A minibinder against a Shewanella GNAT family acetyltransferase

A proline stands near the start of a helix in our target, a GNAT family acetyltransferase from Shewanella. Its ring offers a small, rigid, nonpolar surface, and the site around it mixes hydrophobic side chains with polar groups and exposed backbone.

Here is the target sequence: MNVIDLIAAPQHIPQLAQWHYQQWAHLSPELSESTLIEQMNAYLTGDGIPKMFITESHGSVTGSSSLVAADMDTRTDLSPWLANVYVHASQRNKGLGKLLVNAVIAHAQTLGLKEIYLFTPDKADFYRAQGWMIVSEEDYKGEMVTIMAYQLVK

We start from this 65-residue minibinder: MRYRFPESFTPEQRRAAERWLAYLRSLRERYGPEEARRVLRIAYERLRNYGISYDDLEAAYESLR

The two are predicted to dock like this:
């Protein structure tokens, strides 16, 4: 199991788009697999932000994570964000989430960033155990979410 | 896949090109040749650092008929 840049394995984009659609389409009524594929092409042209990492096992993609400039549309004061953290159900509880998060942190460090953010409705304890700090708790699109930050410069 | 690659290609060069060609094939099937051609140019920008020429990549892409 290894973490690689999506640029090294673009054949997985259709599968990732399907999984992301299934996971998050309820938050955005205009989202489709096609619009997600178009958005994922943005990961293919740059070396900084946006950036997507994936995990593979036996030729199949098993998970993703990304560093993006914008995520929570009510908090345009915060940037950039850890986003699109996904592990396929068959591969959960094997440490892939931590691996994918660490890949984004390492990438942010290479860019010289001071701080990155995330929001989560239900995984704050997972991120806190890995050094993420709570910024605030607030309502977002009908869910109570925790906004968290990771400090890359001490 | 039955791509025509130069004999000098390393296994790494072939694997990298094949991964991009698989994506390009899926785009052509779903969205047509115009969208696939746009992404072919992106693929070249990533693969030229491996020493893969645009002509070799385009020929391999065309062999996917």

All structures here are computer models, and the effects on binding are estimates drawn from them that no experiment has checked.

That proline is the target's P10. From the binder's first helix, W20 and Y23 lie against it, while R19 reaches the target's A8, A9, Q11 and E56, and Y31 rests on its S34. From the second helix, I42 covers the target's L44 and T45, and R46 reaches the loop just beyond them. Every substitution we discuss is in the binder, and each variant is built on the running best and compared with it.

We begin with R19→S/L27→I, which is predicted to impair binding severely. The arginine hydrogen-bonds to the backbone of target A8 and forms a salt bridge with target E56, whereas serine only grazes that region. Position 27 hardly reaches target I37 with either side chain, so the lost arginine is the likelier cause.

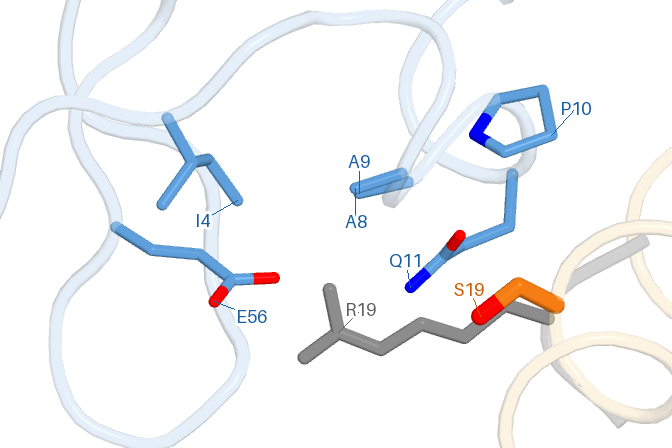
R19→S beside target A8, A9, P10, Q11 and E56, with the old side chain in gray, the new one in orange and target residues in blue. Here and below, any dashes link polar atoms that lie close in one sampled model; the text counts only contacts that most of the models share.

With A22→I/E35→D, the modelled interaction stays about the same. Isoleucine settles against target Q11, which alanine only brushes, and aspartate gives up a faint contact with target N41. These changes may be too small to matter, or they may cancel. We keep the starting design.

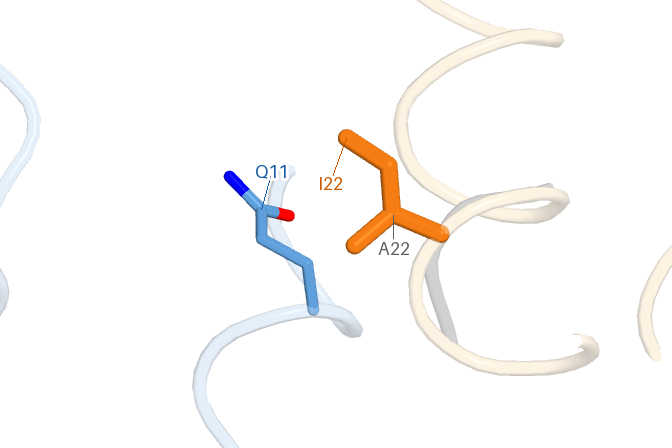
A22→I next to target Q11.

The variant R15→T/S26→D is superior by the score. Position 15 has no lasting contact with the target before or after. Farther along the first helix, aspartate lies against target P14, which serine scarcely reaches. Better coverage of that ring may explain the gain, though the two substitutions are not tested apart. Both go into the running best.

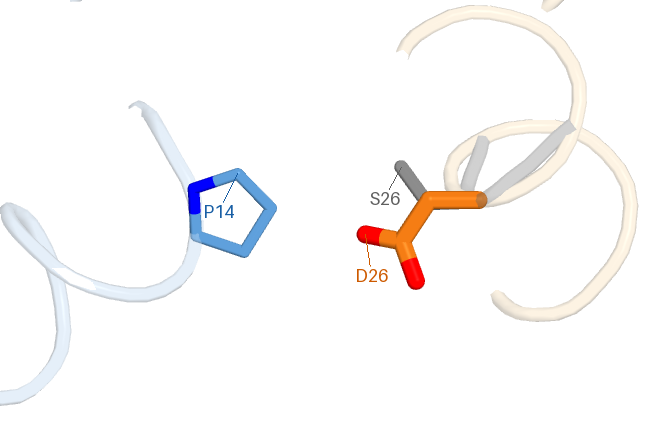
S26→D next to target P14.

Now take I42→L/E62→R, which is expected to hurt. Leucine keeps the contact with target T45 but lets go of target L44, which the binder's Y23 now touches. Position 62, on the third helix, makes no steady contact either way. Isoleucine and leucine are the same size, so side-chain shape may be what matters here.

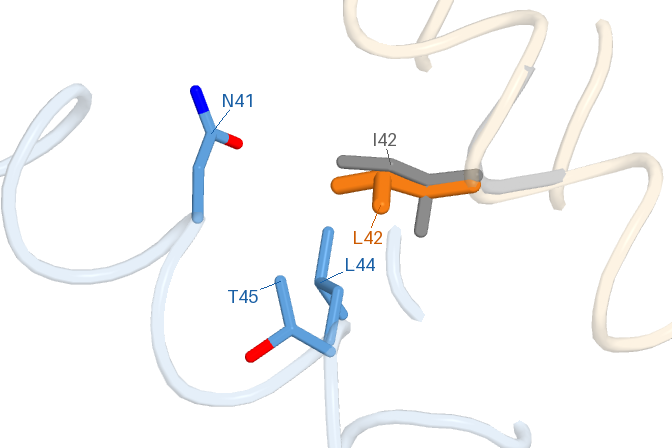
I42→L among target N41, L44 and T45.

W20→V/R30→M is far inferior by the score. In the running best, the tryptophan lies against target P10 and L44 and hydrogen-bonds to the backbone of target I7, while the binder's R30 rests on target I37. The variant cannot be placed reliably, so we have no new contacts to read. Valine lacks both the broad ring and its hydrogen-bond donor, which is a plausible cause.

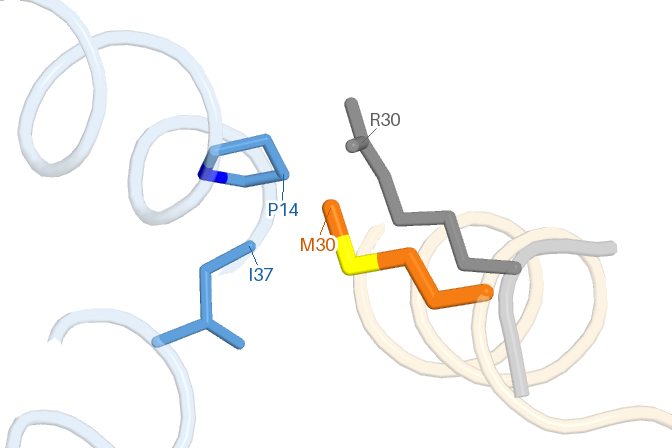
R30→M near target P14 and I37, with the variant laid onto the earlier design's pose.

For Y23→W/R46→K, the modelled interaction gets much weaker, and no dependable bound arrangement emerges. The tyrosine it replaces covers target P10, I13 and P14 and hydrogen-bonds to target N41. The arginine bonds to the backbone of target L44 and G46 and pairs with target D47. Lysine keeps the charge but cannot spread hydrogen bonds as arginine does, and tryptophan lacks the hydroxyl, so either could be responsible.

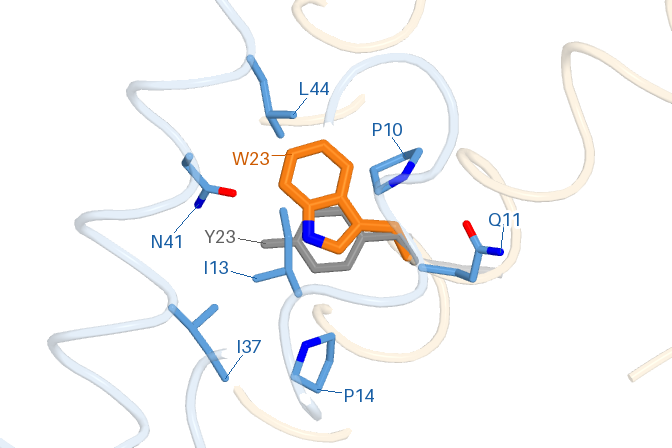
Y23→W superimposed on the earlier design's pose, among target P10, I13, P14, N41 and L44.

Y23→M/L27→V is expected to hurt badly. The model leaves the binder's placement uncertain, so we reason from the old contacts. Since the binder's L27 only skims target I37, suspicion falls on trading the tyrosine's flat ring and hydroxyl for a flexible methionine.

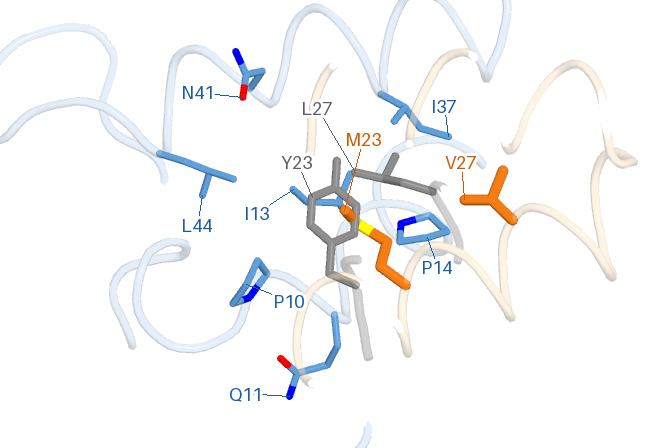
Y23→M/L27→V with target P10, I13, P14, I37 and N41.

D26→Y/E45→R is predicted to improve binding. Tyrosine, like the aspartate before it, sits on target P14, and aromatic rings often stack well on proline. Arginine just reaches target T45, where glutamate has no steady contact, and its charge might suit the neighborhood of target D47. We cannot divide the credit, and both substitutions join the running best.

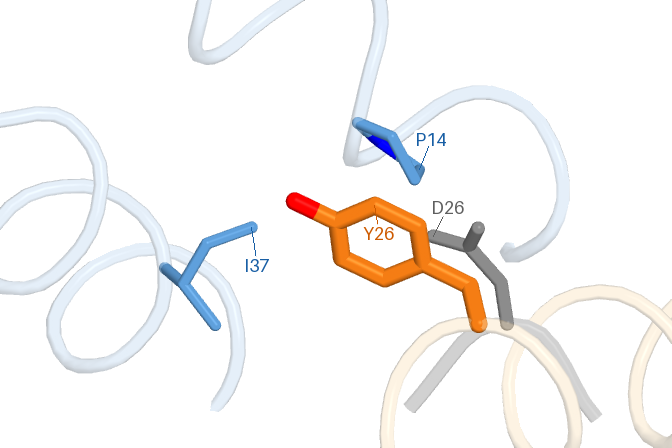
D26→Y beside target P14 and I37.

When we make Y31→K/R46→S, the modelled interaction gets weaker. Lysine exchanges tyrosine's packing against target S34 and I37 for a hydrogen bond to that serine and a salt bridge with target E38. Meanwhile the binder's new serine loses arginine's bonds to the backbone of target L44, T45 and G46, along with the salt bridge to target D47. The new polar contacts apparently do not repay the losses.

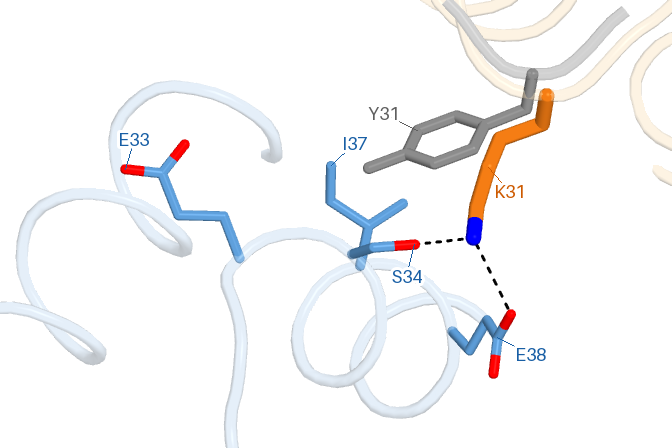
Y31→K facing target E33, S34, I37 and E38.

E35→Q/I42→V leaves predicted binding essentially unchanged. The binder's E35 hydrogen-bonds to target N41 in the running best, and glutamine drops that bond at no evident cost. Valine holds on to both target L44 and T45, perhaps because it branches close to the backbone as isoleucine does and leucine does not. Neither substitution is carried forward.

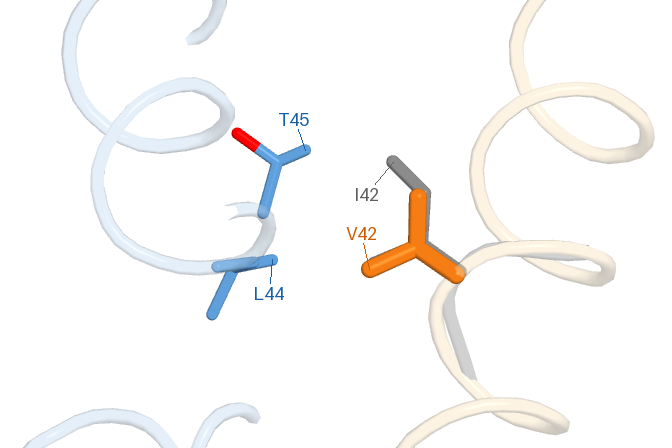
I42→V against target L44 and T45.

By the score, Y23→W/R45→M is inferior. Tryptophan keeps the tyrosine's packing and extends to target I37 and L44, but it loses the hydrogen bond to target N41. Elsewhere the binder's R19, Y31 and E35 each lose an interaction, which suggests that the larger ring disturbs the fit. Methionine gives up only a glancing contact with target T45.

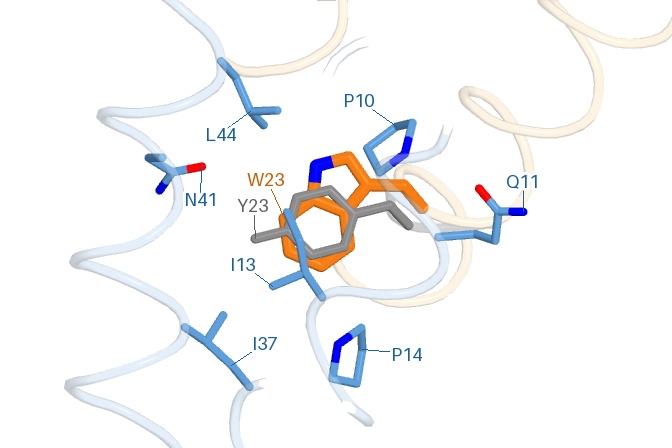
Y23→W surrounded by target P10, I13, P14, I37, N41 and L44.

R19→H/R46→E is predicted to impair binding greatly. Histidine hydrogen-bonds to target Q11 in place of the backbone of target A8. Glutamate still touches target I7, but it cannot donate hydrogen bonds to backbone carbonyls and probably repels target D47. The binder's W20 also loses its backbone hydrogen bond.

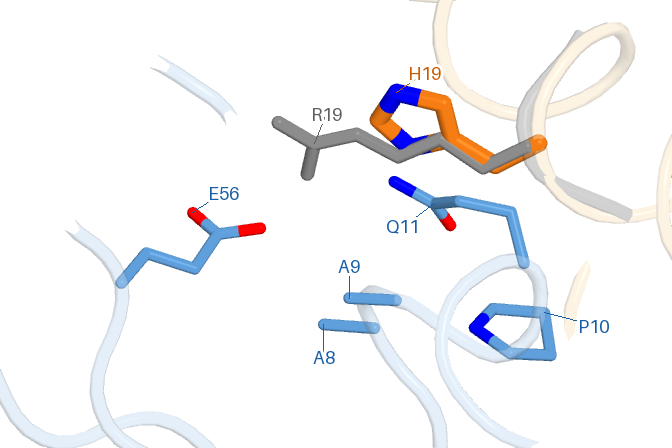
R19→H near target A8, P10, Q11 and E56.

With R19→Y/V39→N, we get a variant far inferior by the score, with no trustworthy position on the target. The original valine has only a marginal contact with target N41, while the arginine engages target A8 and Q11. Losing the arginine is the simpler explanation, though asparagine could also unsettle the second helix.

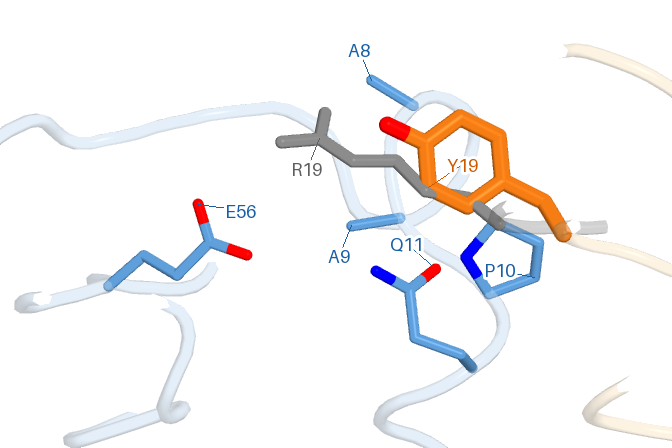
R19→Y with target A8, A9, P10, Q11 and E56.

The modelled interaction gets far weaker with W20→R/E35→A, and the complex is too uncertain to show new contacts. We have already seen the bond from binder E35 to target N41 disappear harmlessly. That points to the tryptophan, whose nonpolar seat on target P10 and L44 would presumably be a poor place for a charge.

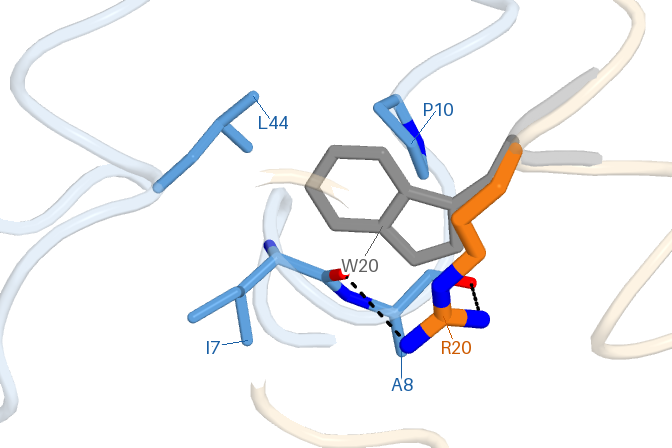
W20→R with target I7, A8, P10 and L44.

Y31→L/V39→A is expected to hurt. Leucine only brushes target S34 and I37, where tyrosine makes firm contact, and alanine falls short of target N41. Both side chains shrink, so this end of the interface is probably less well filled.

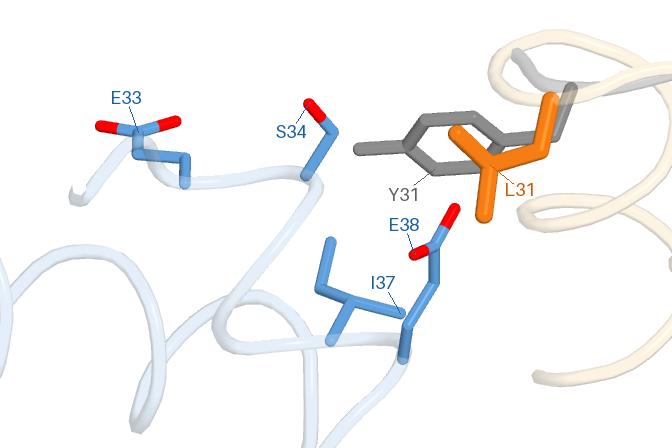
Y31→L beside target E33, S34, I37 and E38.

Consider I42→L/R46→L, which is predicted to impair binding. Leucine at 42 again loosens the contact with target L44, and this time loses target T45. Leucine at 46 still lies against target I7 but can form neither the backbone bonds nor the salt bridge. Both losses may contribute.

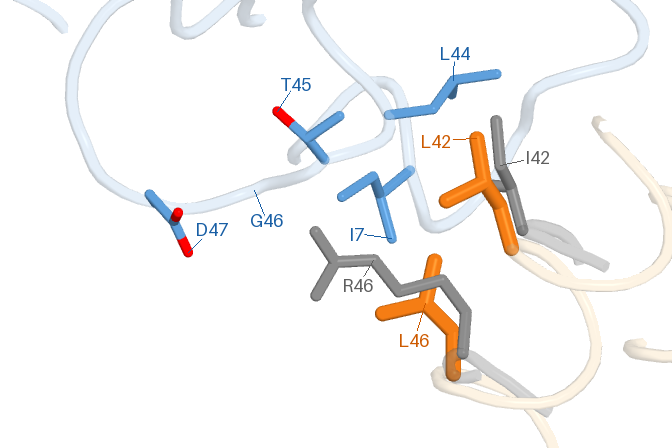
I42→L/R46→L with target I7, L44, T45, G46 and D47.

The pair R19→K/Y23→F is inferior by the score. Lysine stays against target Q11 without bonding to the backbone of target A8. Phenylalanine keeps the ring contacts and adds target I37, but has no hydroxyl for target N41. Charge and packing largely survive, so we infer that at least one of those hydrogen bonds matters.

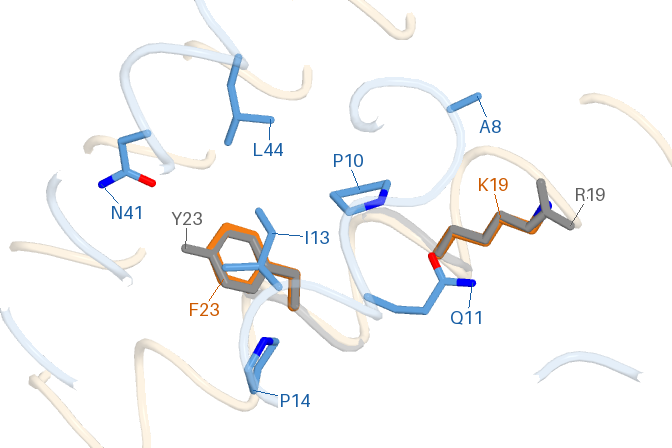
R19→K/Y23→F with target A8, P10, Q11, I13, P14 and N41.

The best design overall is therefore the one produced by D26→Y/E45→R. It differs from the start by R15→T/S26→Y/E45→R and is predicted to bind far better.

Its sequence is: MRYRFPESFTPEQRTAAERWLAYLRYLRERYGPEEARRVLRIAYRRLRNYGISYDDLEAAYESLR

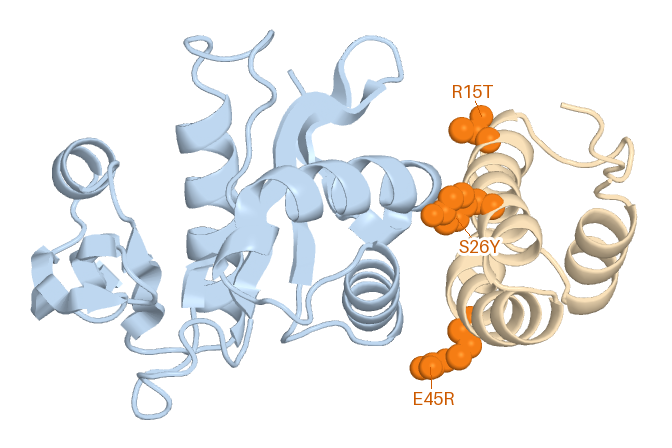
The whole final complex, with the target in pale blue, the binder in pale orange and the side chains that differ from the start as orange spheres.

So what does this target want from a binder? On the first helix, the predictions favor aromatic rings around the target's P10 and P14. They prefer a tryptophan at 20 that also bonds to the backbone of target I7, and a tyrosine at 23 whose hydroxyl reaches target N41. Tyrosines at 26 and 31 extend the packing over target P14, S34 and I37. They also favor two arginines, one at 19 for the backbone of target A8, and one at 46 for the target backbone from L44 to G46 and the charge of target D47. Position 42 appears to suit isoleucine or valine, while 22 and 35 seem tolerant.

Because the substitutions come in pairs, each of these preferences is an inference. With that caution, the predictions argue against replacing the binder's R19, W20, Y23 or R46, even with a similar residue, and against leucine at 31 or 42. They favor adding contact at the rim of the site while keeping the central hydrogen bonds intact.